# Nanobody variants against a metal-sulfur cluster biosynthetic enzyme

The starting design is a 123-residue nanobody (VHH) with no reliable placement on its target, a metal-sulfur cluster biosynthetic enzyme from Pseudomonadota. All structures and outcomes here are computed predictions, untested by experiment.

Target sequence: MTTAPEPTGRGTLADSVRDSLRAVIDPELGENVVDLGLIYFVAVDDRSTAHVVMTTTTRGCPAVGYLKDGVERAACAVPGVAAAEVAVTYDPPWSPDMMSGPSGQRRPPAKPRFWRPW

Starting design: EVQLVESGGGLVKPGGSLRLSCAASGRTSGISAMAWFRQAPGKEREFVSAILYGVPPLYADSVKGRFTISRDNAKNSLYLQMNSLRAEDTAVYYCAAARGIGRFLLQDEYDYWGQGTLVTVSS

Co-folded model of the target and the binder:
């Protein structure tokens, strides 16, 4: 078993950013974007820029701009975050299996046909 | 179990270049994300770059334009080409990997870490 290095303040700040995104509500489903599984990646770099990769429940969602802007604002409101870069992807496509409570317990979805192991 | 071994670190003068490698071995099927993190002495671990399935590579602002992440699936290897190195790039660089199918992981959910390789940028 390989033990990860001890998380430090940058990991804690990334957790604070992830938690702040719970304030962003998908207007179609009425749930926060974190619990819906719409947040794929969160990290904070050494210039205190938050990096977020997100999706929407459907391609072509008319609220995508609204959600992206909301995620940027929520991340930037976290003390210690100087800027946010938010990207939207639909690969993999979102599915209801990605919905969960606070981060932690997840089932991996089935592999896509084009996904390759390392 | 997945094992990650970094190599390629060393001493380099400012403006120089290094290429870091991370060899993955063991049960590598199902790894969906690989990343580089770094930790300078007395400082906190910080994100450098990541490759996630299905998105363009991600880079910390402090390294954009200077560092390039890549991977070789046939060799189960991740690389970090570091150009125009600066003193502030001095750190131990860690390779990290995460499992998952169809979902990218949060930063703190990387399951596997290497032991690190030291990069020193000094005159």
């Amino acid at each position: 078993m390989t033990t990860a290095p001890e998380p430090t303040g940058r990991g804690t700040l990334a957790d604070s950013v992830r938690d702040s995104l719970r304030a962003v509500i998908d207007p179609e489903l009425g749930e926060n974007v974190v619990d819906l599984g719409l947040i794929y990646f969160v990290a904070v770099d050494d210039r205190s820029t938050a990096h977020v990769v997100m999706t929407t429940t459907t391609r072509g969602c008319p609220a995508v701009g609204y959600l992206k802007d909301g995620v940027e604002r929520a991340a930037c409101a976290v003390p210690g975050v100087a800027a946010a870069e938010v990207a939207v992807t639909y690969d993999p496509p979102w599915s209801p299996d990605m919905m969960s409570g606070p981060s932690g317990q997840r089932r991996p979805p089935a592999k896509p046909r084009f996904w390759r192991p390392w | 179990e997945v094992q990650l071994v970094e190599s390629g670190g060393g001493l380099v003068k400012p403006g120089g270049s290094l290429r870091l490698s991370c060899a993955a071995s063991g049960r590598t099927s199902g790894i969906s994300a690989m990343a580089w993190f770094r930790q300078a002495p007395g400082k906190e671990r910080e994100f450098v770059s990541a490759i996630l399935y299905g998105v363009p590579p991600l880079y910390a602002d402090s390294v954009k334009g200077r560092f390039t992440i890549s991977r070789d699936n046939a060799k189960n290897s991740l690389y970090l080409q570091m150009n125009s190195l600066r003193a502030e790039d001095t750190a131990v660089y860690y390779c990290a990997a995460a499992r998952g199918i169809g979902r990218f992981l949060l930063q703190d959910e990387y399951d596997y870490w290497g032991q690190g390789t030291l990069v020193t940028v000094s005159s």

Numbering is sequential along each chain and follows no antibody scheme. Each step mutates the parent, the best binder so far.

## Step 1: F104T

Predicted binding after F104T is much stronger. The binder now takes a defined position, with Thr104 in CDR3 resting against target Arg18, Ile39 and Phe41 and hydrogen bonding to the Ile39 backbone. A small hydroxyl-bearing side chain probably suits a spot too tight for a phenyl ring. This variant becomes the parent.

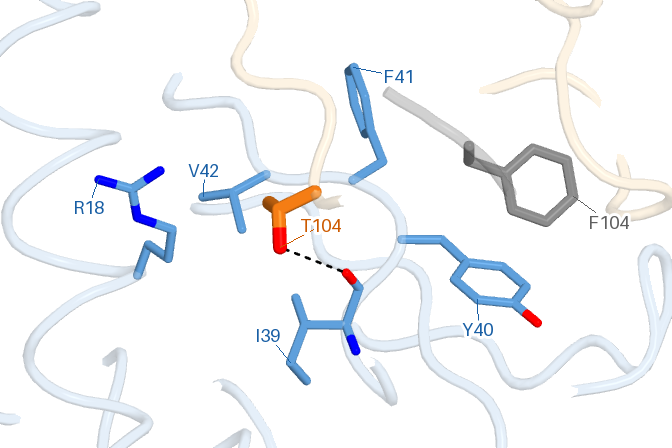
F104T near target Arg18, Ile39 and Phe41, with the old binder laid onto the new pose (old side chain gray, new orange, target blue). Here and below, any dashes link polar atoms that lie close in one sampled model; the text goes by what most predictions agree on, which may be fewer bonds.

## Step 2: Y53A+V55I+G102F

With Y53A+V55I+G102F introduced, modelled affinity falls sharply. In the parent's CDR2, Tyr53 lies against target Tyr40 and Pro92, and Val55 against target Val53, Ala87 and Thr89. Gly102 in CDR3 only grazes the target. The variant cannot be placed reliably. Lost aromatic packing or added bulk could be responsible, but the mutations are not separated. The parent stays.

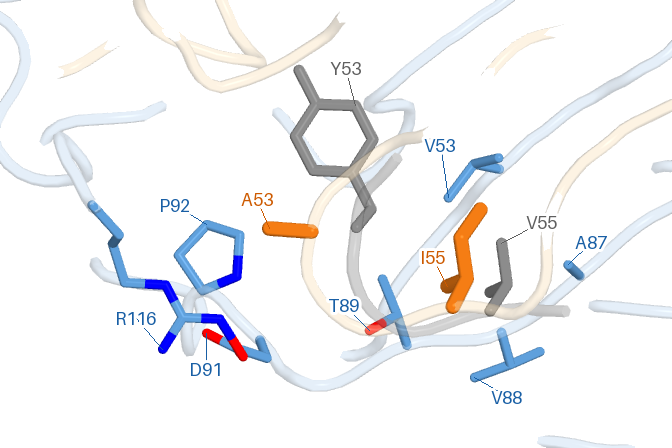
Y53A and V55I near target Val53, Ala87, Thr89 and Pro92.

## Step 3: L58F

The L58F binder is predicted to underperform the parent badly. Leu58 in CDR2 contacts Phe41 on a target strand, and with phenylalanine there the complex has no dependable arrangement. Both side chains are hydrophobic, so size or shape is the likely problem. Leu58 is kept.

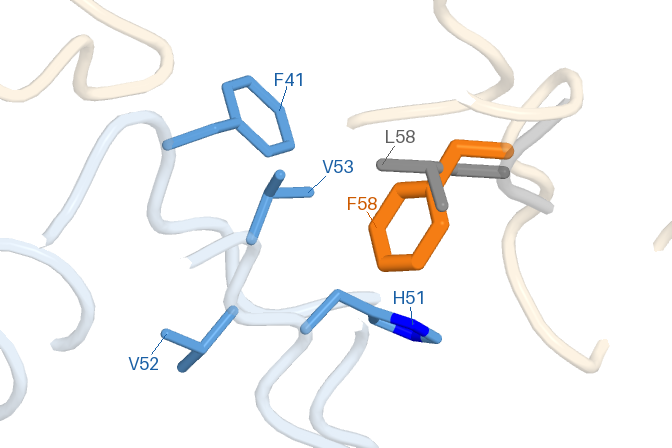
L58F near target Phe41, His51 and Val53.

## Step 4: L106A+Q107E+D108N

The computed grip of the L106A+Q107E+D108N variant loosens greatly. In the parent's CDR3, Leu106 leans on target helix residues Asp15 and Arg18, Gln107 hydrogen bonds to target Thr8 and the backbones of Val42 and Val44, and Asp108 makes only slight contact. The variant has no settled pose. Alanine removes packing surface, and glutamate lacks glutamine's side-chain hydrogen bond donor, so either may contribute. The parent stays.

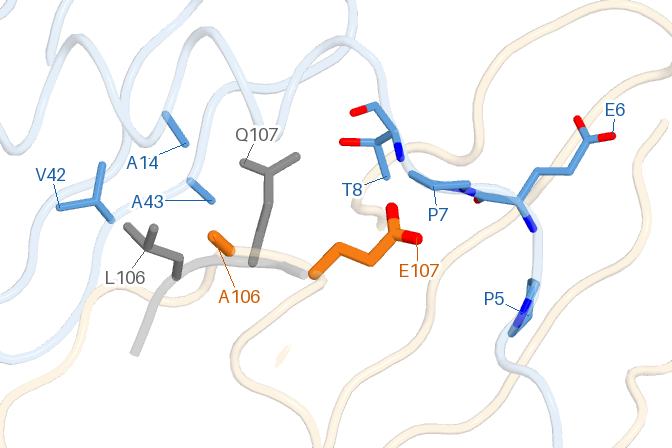
Q107E and L106A laid onto the earlier pose, near target Thr8, Ala14, Val42 and Ala43.

## Step 5: T104M

T104M brings a predicted loss in complex formation. Met104 still meets target Arg18 and Ile39, but trades Phe41 for Tyr40 and makes no hydrogen bond to Ile39. Elsewhere, binder Ile101 gains target Phe114, while binder Val55 loses target Ala87. The result suggests that threonine's hydroxyl and compactness matter more than extra hydrophobic surface. Thr104 is kept.

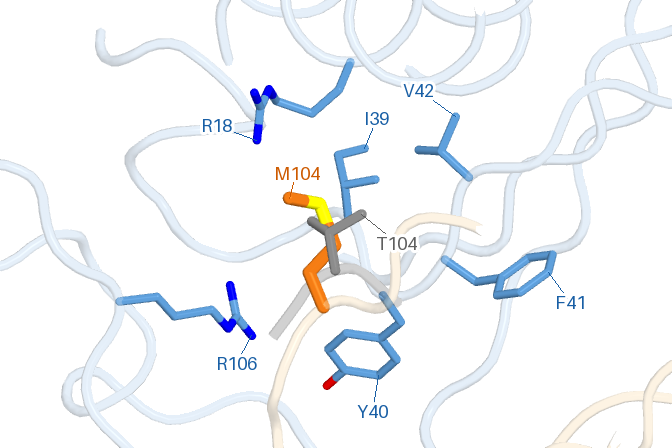
T104M near target Arg18, Ile39, Tyr40 and Phe41.

## Step 6: S32Y+Y53R+Y110L

S32Y+Y53R+Y110L is highly favorable for predicted binding. In CDR1, where serine had no steady contact, Tyr32 hydrogen bonds to the backbone of target Asp91 and rests on Pro92. Binder Arg53 gives up tyrosine's packing, keeps the backbone hydrogen bond to target Thr89 and forms a salt bridge with Asp91. Position 110 in CDR3 loses a faint contact with target Phe41, which binder framework residue Phe47 now meets as the pose shifts.

Pairing a positive charge with this acidic loop plausibly helps, though no mutation can be credited alone. All three enter the new parent.

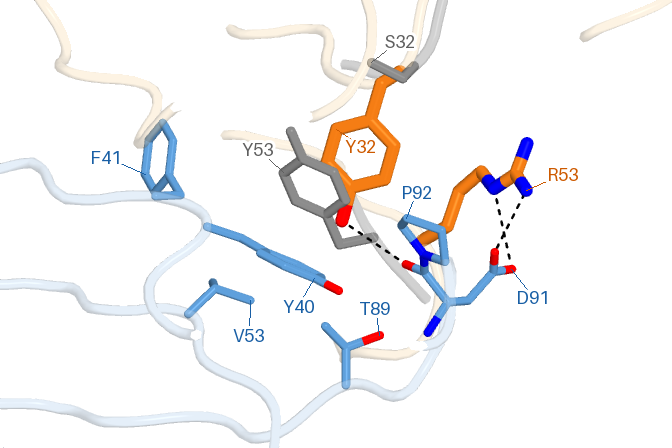
Y53R and S32Y near target Tyr40, Thr89, Asp91 and Pro92.

## Step 7: L105I

Predicted binding after L105I is about the same. Either CDR3 residue touches target Phe41 and pairs its backbone with those of target Tyr40 and Val42. Such strand-like pairing uses main-chain atoms, which may explain why a similar side chain is tolerated. The parent keeps Leu105.

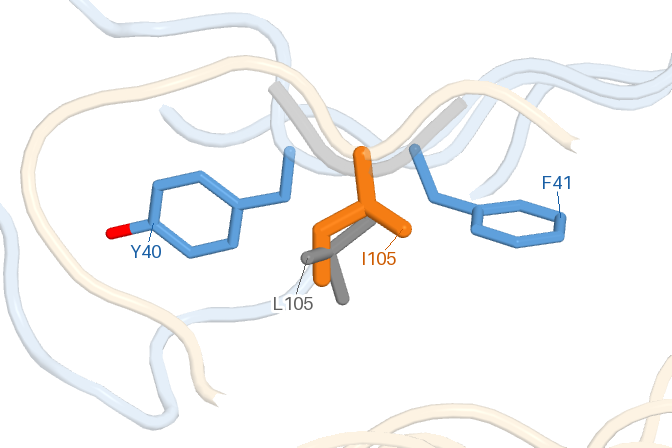
L105I beside target Tyr40 and Phe41.

## Step 8: R53V+L106Y+D111Y

With R53V+L106Y+D111Y introduced, expected affinity drops steeply. Binder Val53 cannot keep the salt bridge to target Asp91. The pose shifts, and Tyr106 leaves the site leucine held among target Asp15, Arg18 and Val42, perhaps because its ring is too large. Tyr111 in CDR3 gains contacts with target Arg113, Phe114 and Arg116, which apparently do not compensate. The parent stays.

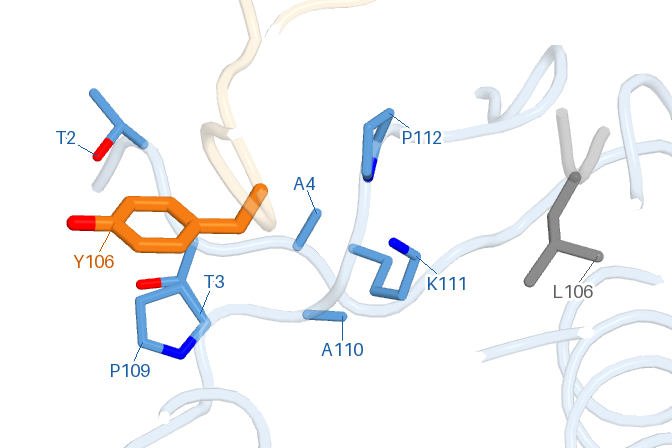
L106Y near target Pro109, Ala110 and Lys111, with the old binder laid onto the new pose.

## Step 9: V55I+Y59L+L106I

The V55I+Y59L+L106I binder underperforms the parent in prediction. In CDR2, Ile55 retains valine's partners and position 59 remains marginal. Ile106 stays on the target helix but exchanges target Val42 for Ala14, while binder Glu109 comes close to the like-charged target Asp15. Altered packing and repulsion are possible causes, neither isolated here. The variant is set aside.

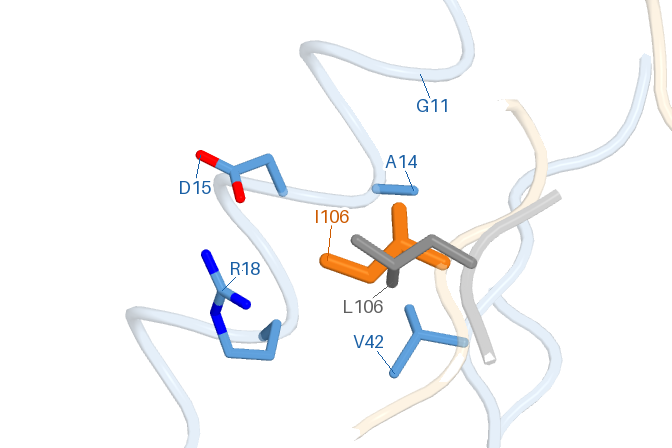
L106I near target Ala14, Asp15, Arg18 and Val42.

## Step 10: Y32T+G102E+L105P

For Y32T+G102E+L105P, the computed consequence is a loss of binding. None of the new residues holds a steady contact, and the pose shifts. Binder position 32 lets go of target Asp91 and Pro92, and position 105 no longer pairs with target Tyr40 and Val42. Proline has no backbone NH to donate, making it a likely but unproven cause. The parent stays.

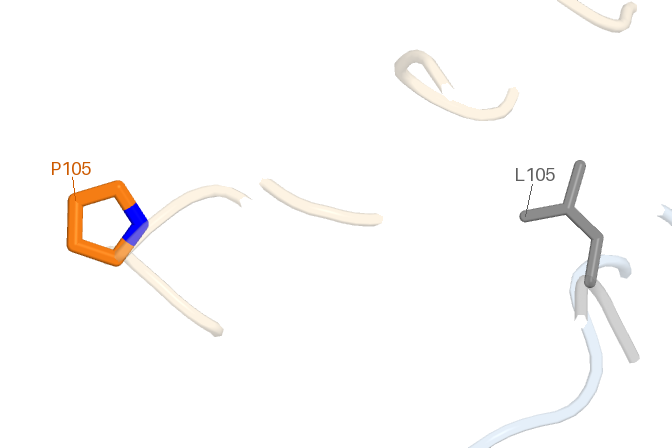
L105P with the old binder laid onto the new pose and no target residue near enough to draw.

## Step 11: Y112W

The modelled grip of the Y112W variant is essentially unchanged. Neither ring has a lasting target contact from this position at the end of CDR3, consistent with a site outside the interface. Tyr112 is kept.

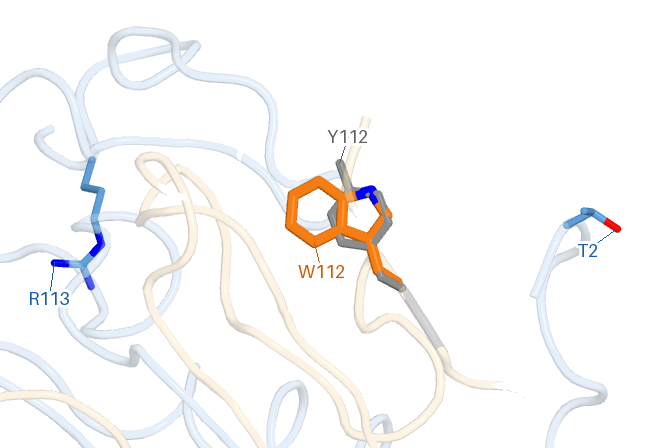
Y112W with target Thr2 and Arg113.

## Step 12: D108G

D108G is unfavorable for predicted binding. In the current parent, Asp108 lies against target loop residues Pro7 and Thr8, hydrogen bonding to both the side chain and backbone of Thr8. Glycine only brushes Pro7. Losing these polar contacts, perhaps along with added CDR3 flexibility, seems to outweigh a new contact between binder Trp113 and target Ala4. Asp108 is kept.

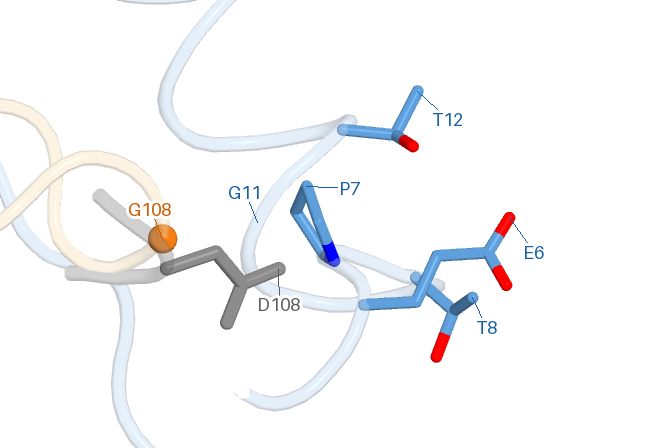
D108G near target Pro7, Thr8 and Gly11.

## Step 13: Y32R

Expected binding after Y32R is about the same. Arg32 only skims target Tyr40, giving up tyrosine's contacts with target Asp91 and Pro92, and binder Ile101 also loses Pro92. The contacts do not explain why this costs so little, but tyrosine appears dispensable here. The parent remains unchanged.

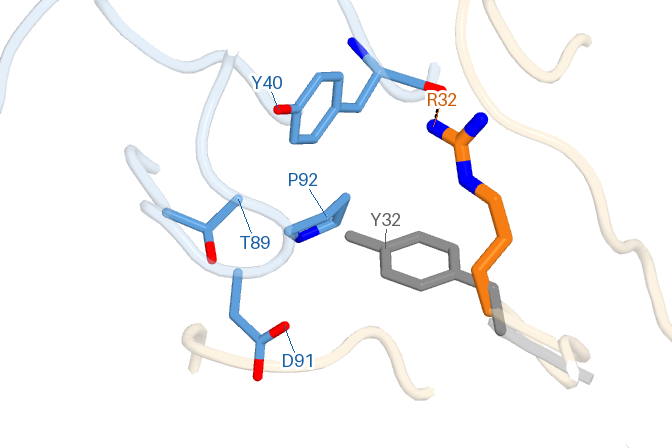
Y32R near target Tyr40, Asp91 and Pro92.

## Step 14: L105W+Q107Y+D108F

With L105W+Q107Y+D108F introduced, predicted affinity falls. The pose shifts, and this CDR3 stretch loses its hydrogen bonds to target Thr8, Tyr40, Val42 and Val44. Trp105 meets target Pro109 instead, while the other two rings make only glancing contact. Three aromatics together are probably too bulky for the original fit. The parent stays.

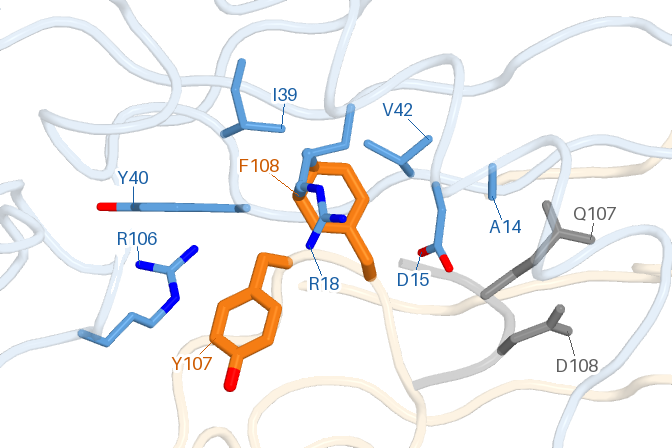
Q107Y and D108F near target Asp15, Arg18 and Val42, with the old binder laid onto the new pose.

## Step 15: L106A

The L106A binder is predicted to fall far short of the parent. Alanine hardly reaches target Asp15, Arg18 and Val42, where leucine bridged helix and strand. The pose shifts, and binder Thr104 and Leu105 both lose target Phe41. Binder Glu109 gains a salt bridge to target Arg18 but also nears the negative Asp15. Leucine therefore seems to anchor the surrounding loop, and it is kept.

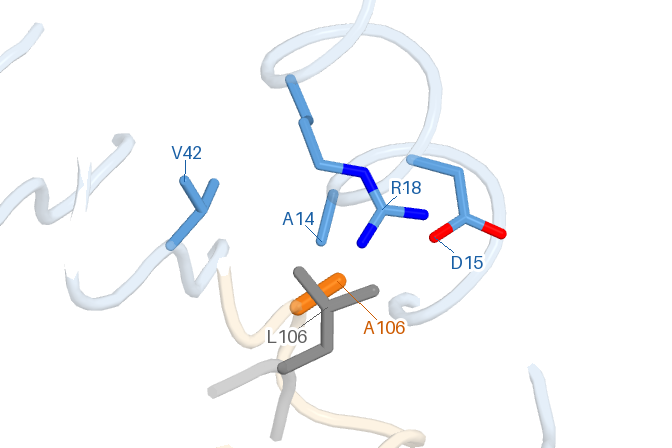
L106A near target Ala14, Asp15, Arg18 and Val42.

## The best design

The best design is the step 6 variant, S32Y+Y53R+F104T+Y110L relative to the start. It is predicted to bind far better than the start, with a confidently modelled interface.

Final sequence: EVQLVESGGGLVKPGGSLRLSCAASGRTSGIYAMAWFRQAPGKEREFVSAILRGVPPLYADSVKGRFTISRDNAKNSLYLQMNSLRAEDTAVYYCAAARGIGRTLLQDELDYWGQGTLVTVSS

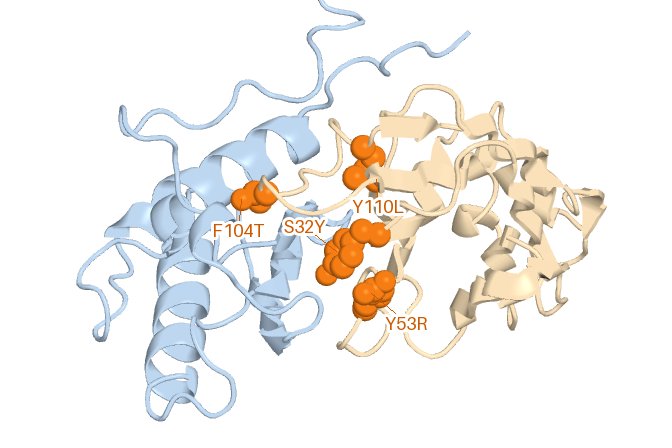
The final complex, with the target pale blue, the binder pale orange and side chains that differ from the start as orange spheres.

## What this target wants from a binder

The predictions favor a CDR3 that runs along target strand residues Tyr40 to Val44 and reaches the neighboring helix. Single mutations support a small hydrogen-bonding threonine at binder position 104, leucine or isoleucine at 105, a space-filling leucine at 106, and aspartate at 108 facing target Thr8. Binder Gln107 is well connected, though only changed alongside other residues.

Outside CDR3, they favor leucine over phenylalanine at binder position 58, against target Phe41. Binder Arg53 opposite target Asp91, and binder Val55 against target Ala87 and Thr89, look useful but are never tested alone. The framework also takes part, with Phe47 on target Phe41 and salt bridges from Arg38 and Lys64 to target Asp46 and Glu85, respectively. Binder positions 32 and 112 tolerate the single substitutions tried.

The predictions disfavor larger side chains at 58 and 104 and truncation at 106 or 108. On evidence from combined mutations only, they also argue against proline at 105 and aromatic crowding across 105 to 108.